Antibody Fv design against an HTH lysR-type domain-containing protein

The target is an HTH lysR-type domain-containing protein from a Clostridiales bacterium, possibly a single domain of it.

Target sequence (residues written without a prefix): MELEQLRHFTAAAEAGSFSAAARSLYISHSTICRSVSALEEELGVRLFERSSRDFRLTEAGEALLPQAQSLLDAAEKIKDGMKNARPAN

Starting Fv (heavy chain H: and light chain L:, each numbered sequentially): VH: QVQLQQSGPELVRPGVSVKISCKGSGYTFKRSELHWVKQSHAKSLEWIGVFYTGLDKTNYNQKFKGRATMTVDKSSSTAYMELARLTSEDSAIYYCARIFYGYTDVITGAYWGQGTSVTVSS VL: DIVLTQSPASLAVSLGQRATISCRASESLLDGDRNFLNWFQQKPGQPPKLLISAASNLESGVPARFIGSGSGTDFSLNIHPVEEDDTAMYFCQQLLRNPETFGGGTKLEIK

Structure prediction before any mutation:
């Protein structure tokens, strides 16, 4: 499971569209679709309902979303903290 | 029934700004794409940009970047597009459009405002 | 920018016949197995109306006589049978790359 897969999942969930998420991340539509599919395969669950009527998360997707967001936020805080740590002493 | 109501016609002088509103009704606010499109008198269509309401992000056509500013007030379900430093070439009809997607990126709703006429005259 | 070239610019078709409108893209609009090409209808004094998405997906409430086809760089909109209500401008749009762009339009008239 990669941080990039979680980033792609959260972007799709928040955008309400794989196409919109792909455009906002400056990646191809096929890249984000494959990335989320690989995440689903690894976790052994579907994260999105396969209905074409609405864009909806499954129960598993709803459970994952806040955890993925928290993990990505923590990763950003680590990066930001390293900028502040650069001044030696 | 989803409706997008745009602000009324604008008659302005060159060099000023105009701010067009686009108020949504008939549904609870939710994640969508909100586009702005210019249609000149030659009937040509130009994409100005998109606001991704779920992401609070925008993508602008480079031609309009620095002059166009798209914002959204979620509490009133109203989007705004402000165009600065107007010239006669900016005289056009401006549309807002809201697009909703399903799982396979099938469009589940596509709604357009009635358009706002902007006339720039000296 | 991806250029969309529509042809013909103007078309007159008898009631009940077939109208064919073509749209050619300067670059492929295919990403994976999906074409990022839409078709719009615009009647005088009205905003554009989405007819077809992803080259061939008919939008809800659009009559089945509108058929989109093609892939990659070459796309067409077929209208059969043509009805009086089909008098309008028709535009293709690509949304694969920023900026999104539109074709120059095709005027359809019933003769």
């Amino acid at each position: 499971m990669e941080l990039e897969q979680l980033r792609h999942f959260t972007a799709a969930a928040e955008a309400g569209s794989f196409s919109a998420a792909a455009r906002s991340l400056y990646i191809s539509h096929s890249t984000i679709c494959r990335s989320v599919s690989a995440l689903e395969e690894e976790l052994g669950v579907r994260l999105f309902e396969r209905s074409s009527r609405d864009f909806r998360l499954t129960e598993a997707g709803e459970a994952l979303l806040p955890q993925a967001q928290s993990l990505l936020d923590a990763a950003e805080k680590i990066k930001d903290g390293m900028k502040n740590a650069r001044p030696a002493n | 029934q989803v409706q997008l109501q745009q602000s009324g016609p604008e008659l302005v002088r060159p060099g000023v700004s105009v701010k067009i509103s686009c108020k949504g009704s008939g549904y609870t606010f939710k994640r969508s794409e909100l586009h702005w499109v210019k249609q000149s008198h030659a009937k040509s269509l130009e994409w100005i940009g998109v606001f991704y309401t779920g992401l609070d992000k925008t993508n602008y056509n480079q031609k309009f970047k620095g002059r166009a500013t798209m914002t959204v007030d979620k509490s009133s379900s109203t989007a705004y597009m402000e165009l600065a430093r107007l010239t006669s070439e900016d005289s056009a009809i401006y549309y807002c459009a809201r697009i909703f997607y399903g799982y396979t990126d099938v469009i589940t709703g596509a709604y357009w405002g009635q358009g706002t006429s902007v006339t720039v005259s000296s | 920018d991806i250029v969309l070239t529509q042809s013909p610019a103007s078309l007159a078709v008898s009631l009940g016949q077939r109208a064919t409108i073509s749209c050619r893209a300067s670059e492929s609009l295919l990403d994976g197995d999906r074409n990022f090409l839409n078709w719009f209808q615009q009647k005088p004094g009205q905003p554009p109306k989405l007819l077809i998405s992803a080259a061939s997906n008919l939008e809800s409430g659009v009559p089945a006589r509108f058929i989109g086809s093609g892939s990659g760089t070459d796309f067409s909109l077929n209208i059969h049978p043509v009805e009086e209500d089909d008098t309008a401008m028709y535009f293709c749009q690509q949304l694969l790359r920023n900026p999104e762009t539109f074709g120059g339009g095709t005027k359809l008239e019933i003769k």

Every structure and change in binding described here is predicted, and none is measured.

Round 1 applies H:R31K+H:S32D to the starting design, the first baseline. In CDR-H1, H:R31 hydrogen-bonds to the A13 backbone and lies against E14 and A15, while H:S32 has no steady contact. It seems from the prediction that this variant binds the target more strongly, and it becomes the baseline. H:K31 keeps the A13 bond and rests on E14 and G16, H:D32 grazes A15, and H:D105 loses its bond to S17. The shorter lysine may fit this helix end better, but either substitution could be responsible.

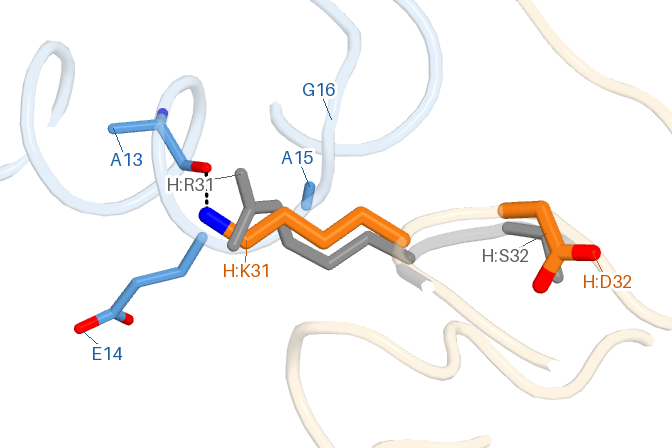
H:R31K+H:S32D beside A13, E14, A15 and G16, with old side chains in gray, new ones in orange and target residues in blue. Here and below, any dashes link polar atoms that lie close in one sampled model; the text goes by what most predictions agree on, which may be fewer bonds.

Round 2 tries L:G32A in CDR-L1, where the glycine only brushes S30. As a result, predicted affinity is neither gained nor lost, and the baseline stands. The alanine brushes S30 too, so its methyl group appears to be tolerated without adding anything useful.

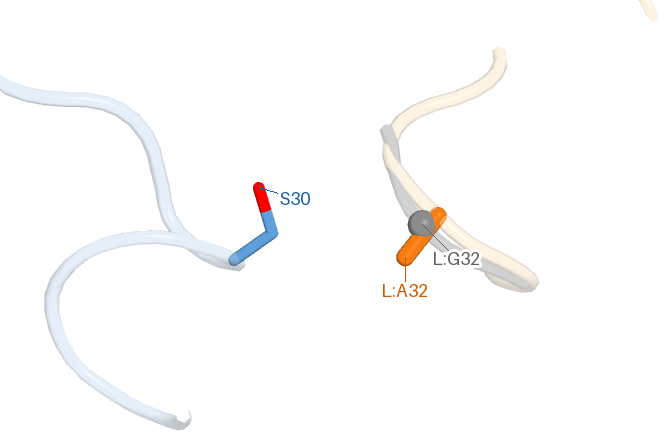
L:G32A beside target S30.

Round 3 combines H:T108Y in CDR-H3, where the threonine rests against R53, with L:G32D at the glycine near S30. The modelled effect on the binder's hold is a loosening, and the pair is dropped. H:Y108 still lies against R53, and L:D32 skims H29 and C33. Elsewhere L:N98 meets Y26, and H:Y52 loses a hydrogen bond to R23. The larger side chains may shift the interface, though this round cannot separate their effects.

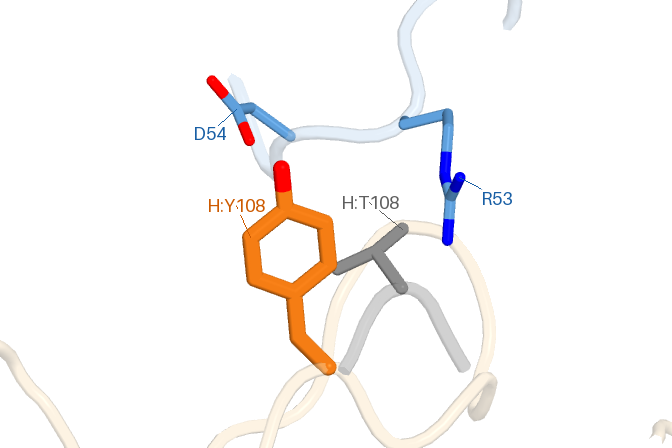
H:T108Y beside target R53 and D54.

Round 4 makes H:T58A+H:F100V+H:T104G, the first in CDR-H2 and the others in CDR-H3. None of the old residues touches the target steadily. Predicted affinity shows an improvement over the baseline, and all three are carried forward. The new residues make no steady contact either. However, H:Y101 gains a hydrogen bond to R23 as H:Y52 loses its own, L:N98 meets Y26, and H:Y103 leaves F18 and F48. Smaller side chains plausibly let the loops settle differently, an indirect effect that belongs to the set as a whole.

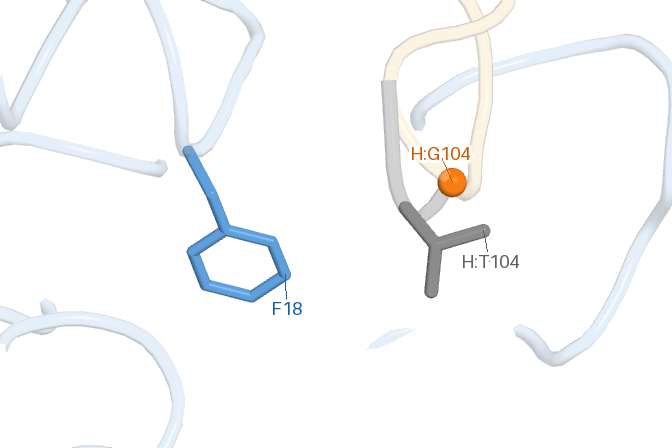
H:T104G with target F18.

Round 5 tests H:G54A+L:F36Y. H:G54 in CDR-H2 sits just within reach of E14, and L:F36 in CDR-L1 lies against H29. Assuming the binder acquires both, the complex is expected to be far less stable, so neither is kept. The variant cannot be placed reliably on the target, leaving no contacts to interpret. Crowding by the added methyl or hydroxyl is possible, as is a need for glycine's backbone freedom.

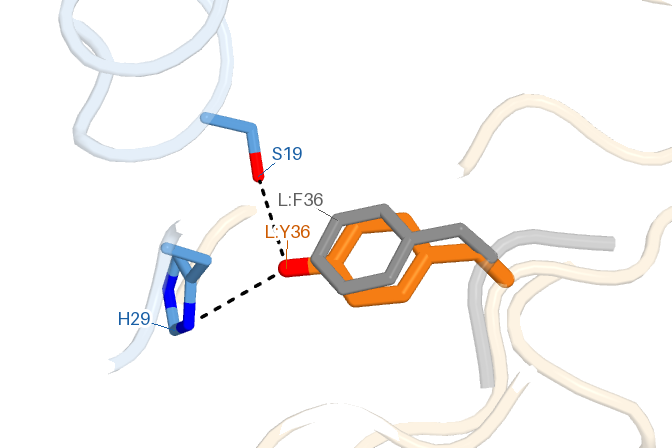
L:F36Y with target S19 and H29.

Round 6 introduces H:Y103E+L:L95E. H:Y103 in CDR-H3 lies along E49 and R50 and hydrogen-bonds to R50, while L:L95 in CDR-L3 grazes R23. When you put these glutamates into the binder, predicted affinity falls, and the baseline stays. H:E103 still touches R50 but gives up the hydrogen bond and the E49 contact. L:E95 forms a salt bridge with R23, and H:D105 gains contact with F18. Trading a broad aromatic ring for a negative charge near E49 may cost more than the salt bridge returns.

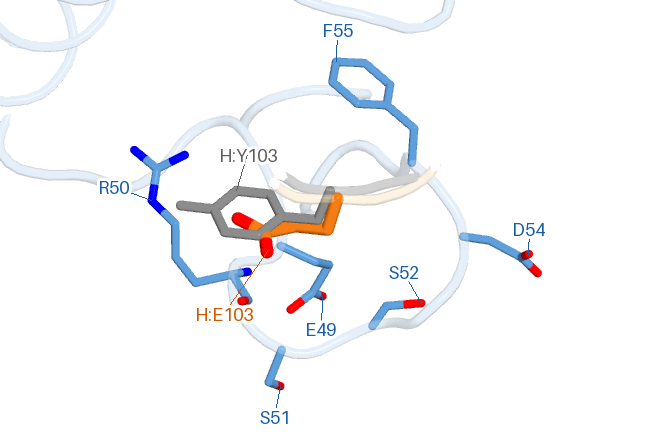
H:Y103E among target E49, R50, S51, S52, D54 and F55.

Round 7 makes the single substitution L:E100T in CDR-L3, where the glutamate has only marginal contact with R23. The variant seems, as modelled, to bind more strongly than the baseline and replaces it. L:T100 is just as peripheral, but the L:L95 backbone now hydrogen-bonds to R23, and H:D105 regains its S17 bond and contacts F18. H:N59 loses a bond to the R23 backbone, and L:N98 leaves Y26. The benefit is probably indirect: removing a carboxylate that forms no salt bridge with the target may let its neighbours seat better.

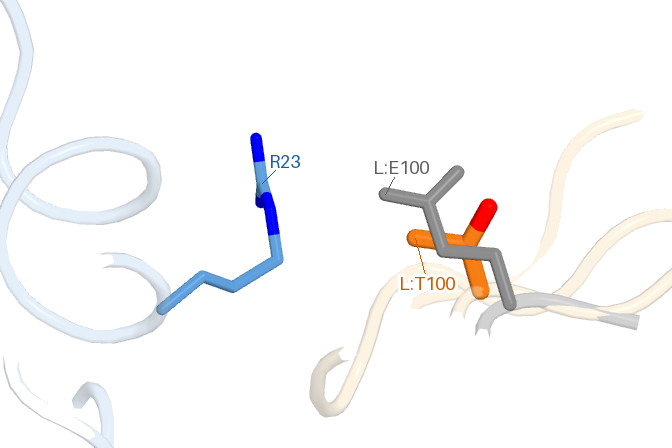
L:E100T beside target R23.

Round 8 takes H:T108Y alone, at a threonine that now only skims R53. As a result of the substitution, computed affinity is lost, and threonine stays. The tyrosine makes fuller contact with R53 and nothing else changes, so the contacts do not explain the decline. It does suggest that this substitution contributes to the result of round 3.

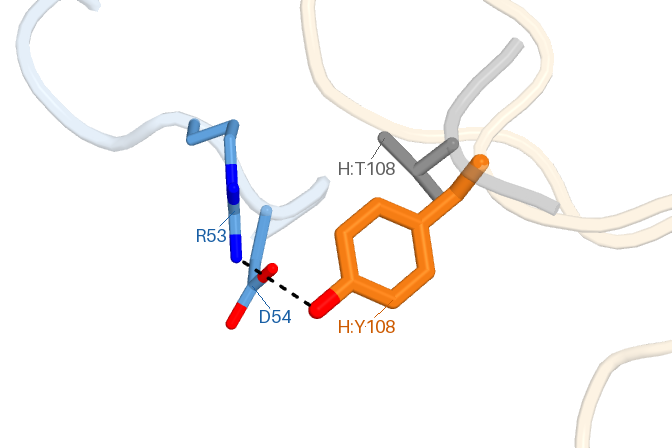
H:T108Y with target R53 and D54.

Round 9 tries H:L55I+L:D31E. H:L55 in CDR-H2 covers A11, E14 and A15. L:D31 in CDR-L1 sits against S30, hydrogen-bonding to its side chain and to the backbone of H29 and S30. The predicted effect is a far looser hold, and both are discarded. H:I55 retains only E14. L:E31 touches S28, H29 and S30 and bonds to S28 and the H29 backbone, but no longer to S30. H:K57 and H:Y103 lose their bonds to the backbones of S24 and R53, respectively. Both substitutions preserve chemical class, so shape is the likely problem: isoleucine branches earlier, and glutamate carries its charge farther out.

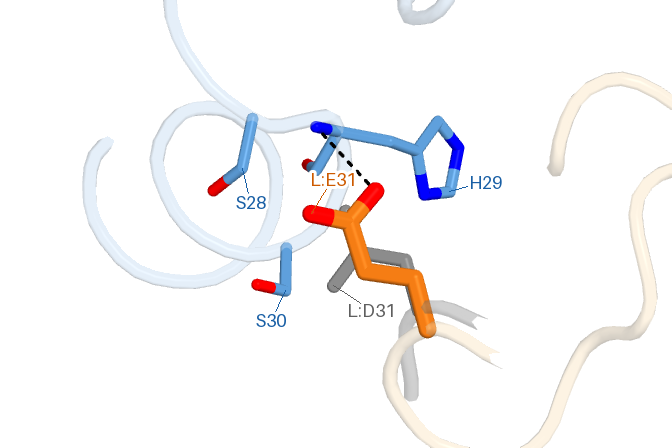
L:D31E beside target S28, H29 and S30.

Round 10 makes L:G32D+L:R34I in CDR-L1, where the old residues lightly touch S30 and H29, respectively. The affinity prediction is an improvement over the baseline, and the pair is adopted. L:D32 nestles against H29 and S30, hydrogen-bonding to the H29 side chain and the S30 backbone, while L:I34 stays at the fringe of H29. A carboxylate generally suits the start of a helix, where backbone amides lack partners. Yet the same aspartate makes no such bonds in round 3, so it may depend on the removal of L:R34 or on the intervening substitutions.

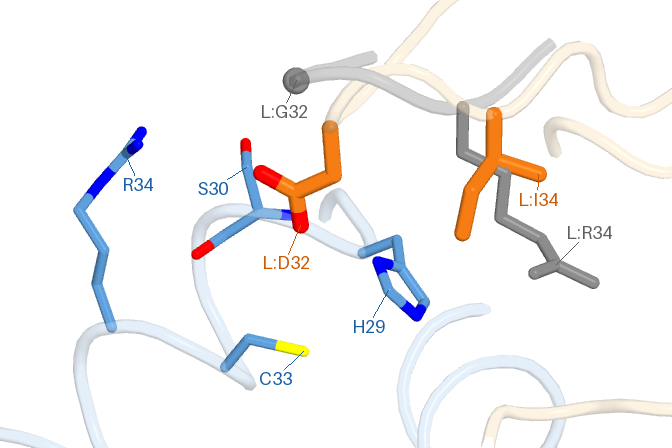
L:G32D+L:R34I with the target's H29, S30, C33 and R34.

Round 11 tests H:L34I at a CDR-H1 position with no steady target contact. With this substitution, the complex is predicted to be about as stable as before, and the baseline is unchanged. The isoleucine also stays clear of the target, and either hydrophobic isomer presumably serves here.

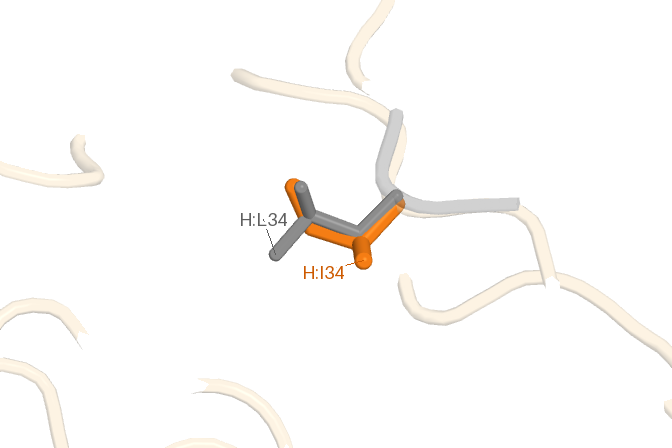
H:L34I, with no target residue near enough to draw.

Round 12 applies H:I99L+H:T108Y in CDR-H3. H:I99 has no steady contact, and H:T108 skims R53. When you put both into the binder, predicted affinity holds, and neither is carried forward. H:L99 remains off the target, while H:Y108 lies against R53 and bonds to its backbone. H:Y103 gains F55, but H:D105 loses a hydrogen bond to S19. These changes may cancel, and the effect of H:Y108 appears to depend on its surroundings.

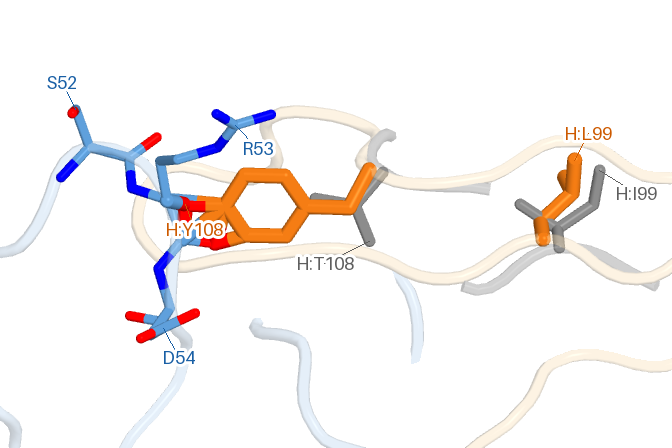
H:I99L+H:T108Y with target S52, R53 and D54.

Round 13 pairs H:L34I+H:I99L, both at positions without steady target contact. It seems from the modelling that this variant binds about as strongly as the baseline, which is retained. Neither new residue engages the target. H:Y52 gains a hydrogen bond to R23 while H:D105 loses one to S19, consistent with a small rearrangement of no net value.

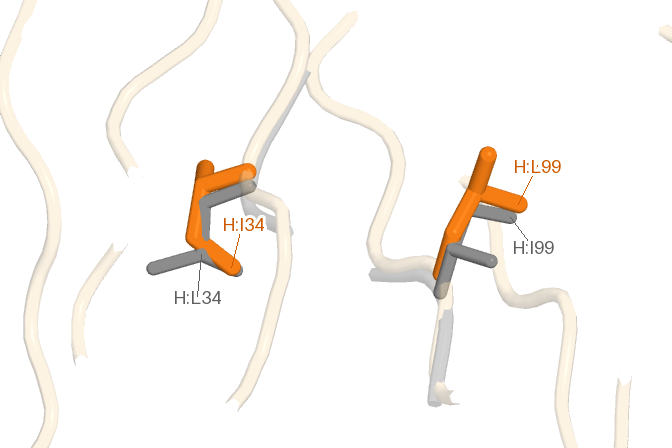
H:L34I+H:I99L, with no target residue close enough to show.

Round 14 makes H:Y52F+H:G54F+H:G102A. In CDR-H2, H:Y52 rests on A20 and S24 and H:G54 grazes E14. In CDR-H3, H:G102 brushes R53, D54 and F55. As a result of these substitutions, a great deal of predicted affinity is lost, and the set is rejected. No dependable bound arrangement emerges, so the cause is uncertain. Round 5 also replaces H:G54 and ends the same way, which casts suspicion on that position without isolating it.

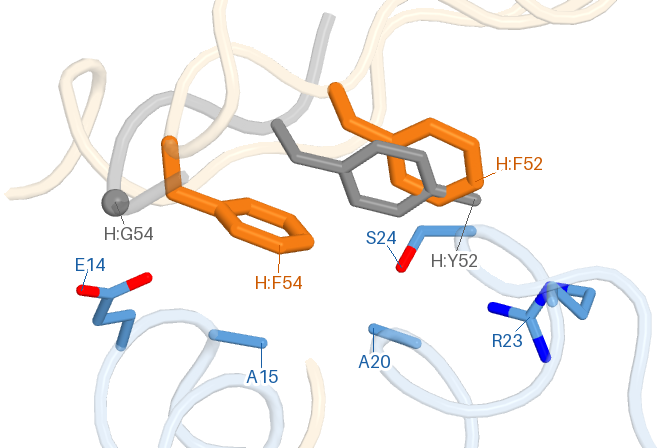
H:Y52F+H:G54F with target E14, A15, A20, R23 and S24.

Round 15 tries H:K31R+H:Y103E+L:N98G. H:K31 bonds to the A13 backbone and touches E14 and G16. H:Y103 lies along E49, R50 and R53, with a main-chain hydrogen bond to the R53 backbone, and L:N98 in CDR-L3 rests on R23. The computed effect is a much looser hold, and the baseline stands. H:R31 keeps the lysine's contacts and adds A15. H:E103 keeps the main-chain bond but otherwise rests only on S52, and L:G98 loses steady contact. H:N59 gains bonds to Y26 and the R23 and S24 backbones. The lost side-chain packing probably outweighs those additions.

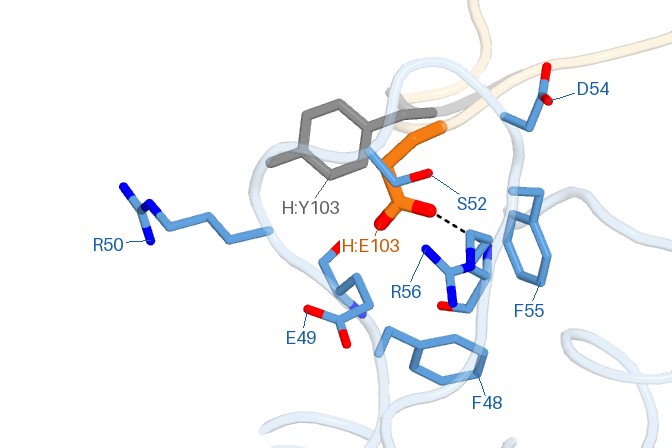
H:Y103E among target F48, E49, R50, S52, D54, F55 and R56.

Round 16 tests H:Y103E+L:D31N, replacing the tyrosine against E49, R50 and R53 and the aspartate bonded to H29 and S30. Predicted affinity shows a steep decline from the baseline, and the pair is dropped. The binder docks differently, with H:E103 making no steady contact and L:N31 hydrogen-bonding only to H29. Asparagine has aspartate's size without its charge, and weakening two separate anchors together may be what displaces the binder.

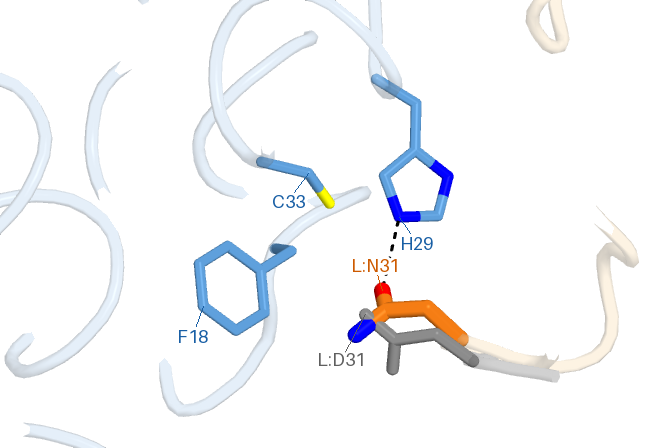
L:D31N with target F18, H29 and C33, the old binder superimposed on the new pose.

Round 17 introduces H:Y52D+H:G102V+H:Y103R. H:Y52 covers A20 and S24, H:G102 skims R53 through F55, and H:Y103 lies on E49, R50 and R53. Assuming the binder acquires all three, the modelled complex is far less stable, and none is kept. The variant has no trustworthy placement from which to read contacts. Exchanging both rings for charges while adding a branched side chain at a glycine plausibly spoils the fit.

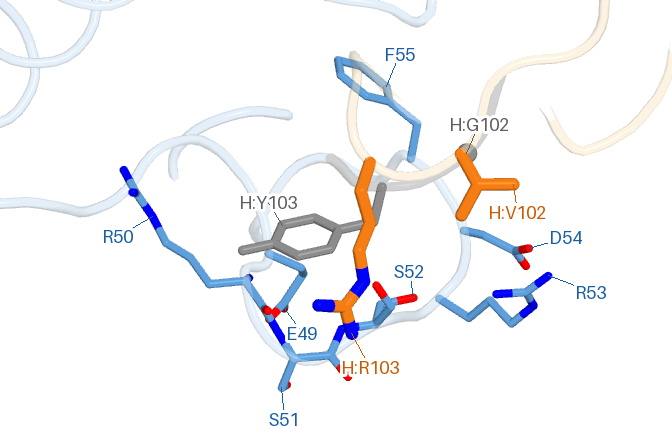
H:G102V+H:Y103R beside target E49 through F55, the variant superimposed on the earlier design's pose.

Round 18 makes H:G102E+L:F36L+L:N98I. The glycine brushes R53 through F55, the phenylalanine lies against H29, and the asparagine rests on R23. When you put these into the binder, expected affinity falls sharply, and the baseline remains. H:E102 only grazes R53, L:L36 loses H29, and L:I98 touches R23 and Y26. L:D32 also lets go of H29, and the L:L95 backbone bond to R23 disappears, although H:K31 gains A15 and H:N59 bonds to Y26. The loss of contacts around H29 is a likely contributor, but no single substitution is isolated.

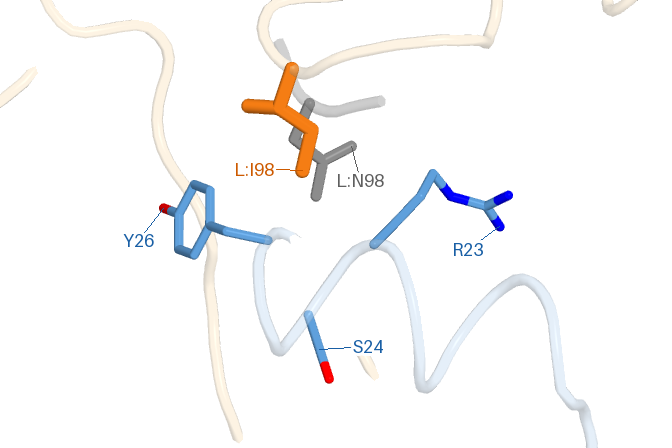
L:N98I beside target R23, S24 and Y26.

The best design is the baseline set in round 10, carrying H:R31K+H:S32D+H:T58A+H:F100V+H:T104G+L:G32D+L:R34I+L:E100T. It is predicted to bind far better than the start, and its interface is modelled with confidence.

Final sequence: VH: QVQLQQSGPELVRPGVSVKISCKGSGYTFKKDELHWVKQSHAKSLEWIGVFYTGLDKANYNQKFKGRATMTVDKSSSTAYMELARLTSEDSAIYYCARIVYGYGDVITGAYWGQGTSVTVSS VL: DIVLTQSPASLAVSLGQRATISCRASESLLDDDINFLNWFQQKPGQPPKLLISAASNLESGVPARFIGSGSGTDFSLNIHPVEEDDTAMYFCQQLLRNPTTFGGGTKLEIK

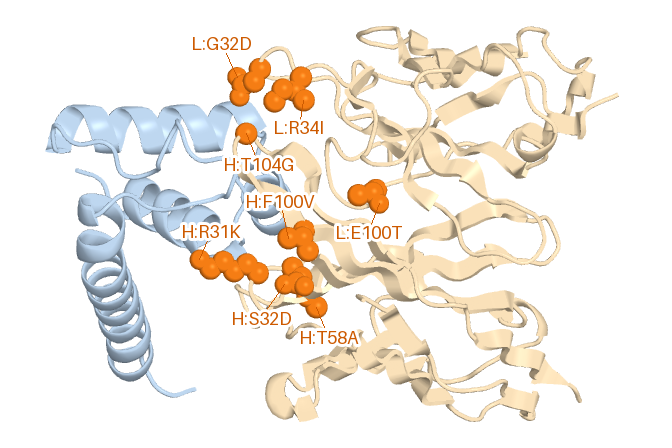
The whole final complex, with the target in pale blue, the binder in pale orange and side chains that differ from the start as orange spheres.

Against this target, the predictions favor short acidic side chains facing backbone amides and small polar groups: L:D31 and L:D32 at H29 and S30, and H:D105 at S17, F18, S19 and H29. They favor aromatic rings at L:F36, against H29, and H:Y103, along E49, R50 and R53. H:K31 and H:L55 cover the stretch from A11 to G16, and H:Y52 covers A20 and S24. R23 is held by a salt bridge from H:E33 and hydrogen bonds from H:Y101 and the L:L95 backbone. The case for H:E33, H:Y101 and H:D105 rests on modelled contacts alone, since none is varied. Behind the contact surface, the predictions favor threonine over glutamate at L:100 and, as a group, smaller residues at H:58, H:100 and H:104.

The predictions argue against charge at H:103, lengthening or neutralizing L:D31, replacing L:F36, H:Y52 or H:L55, and adding side chains at H:G54 or H:G102, though all of these warnings come from combined substitutions. Tyrosine at H:108 lowers predicted affinity alone and is at best neutral in combination. A new salt bridge or hydrogen bond does not appear to pay when it comes at the expense of the existing aromatic and aspartate contacts.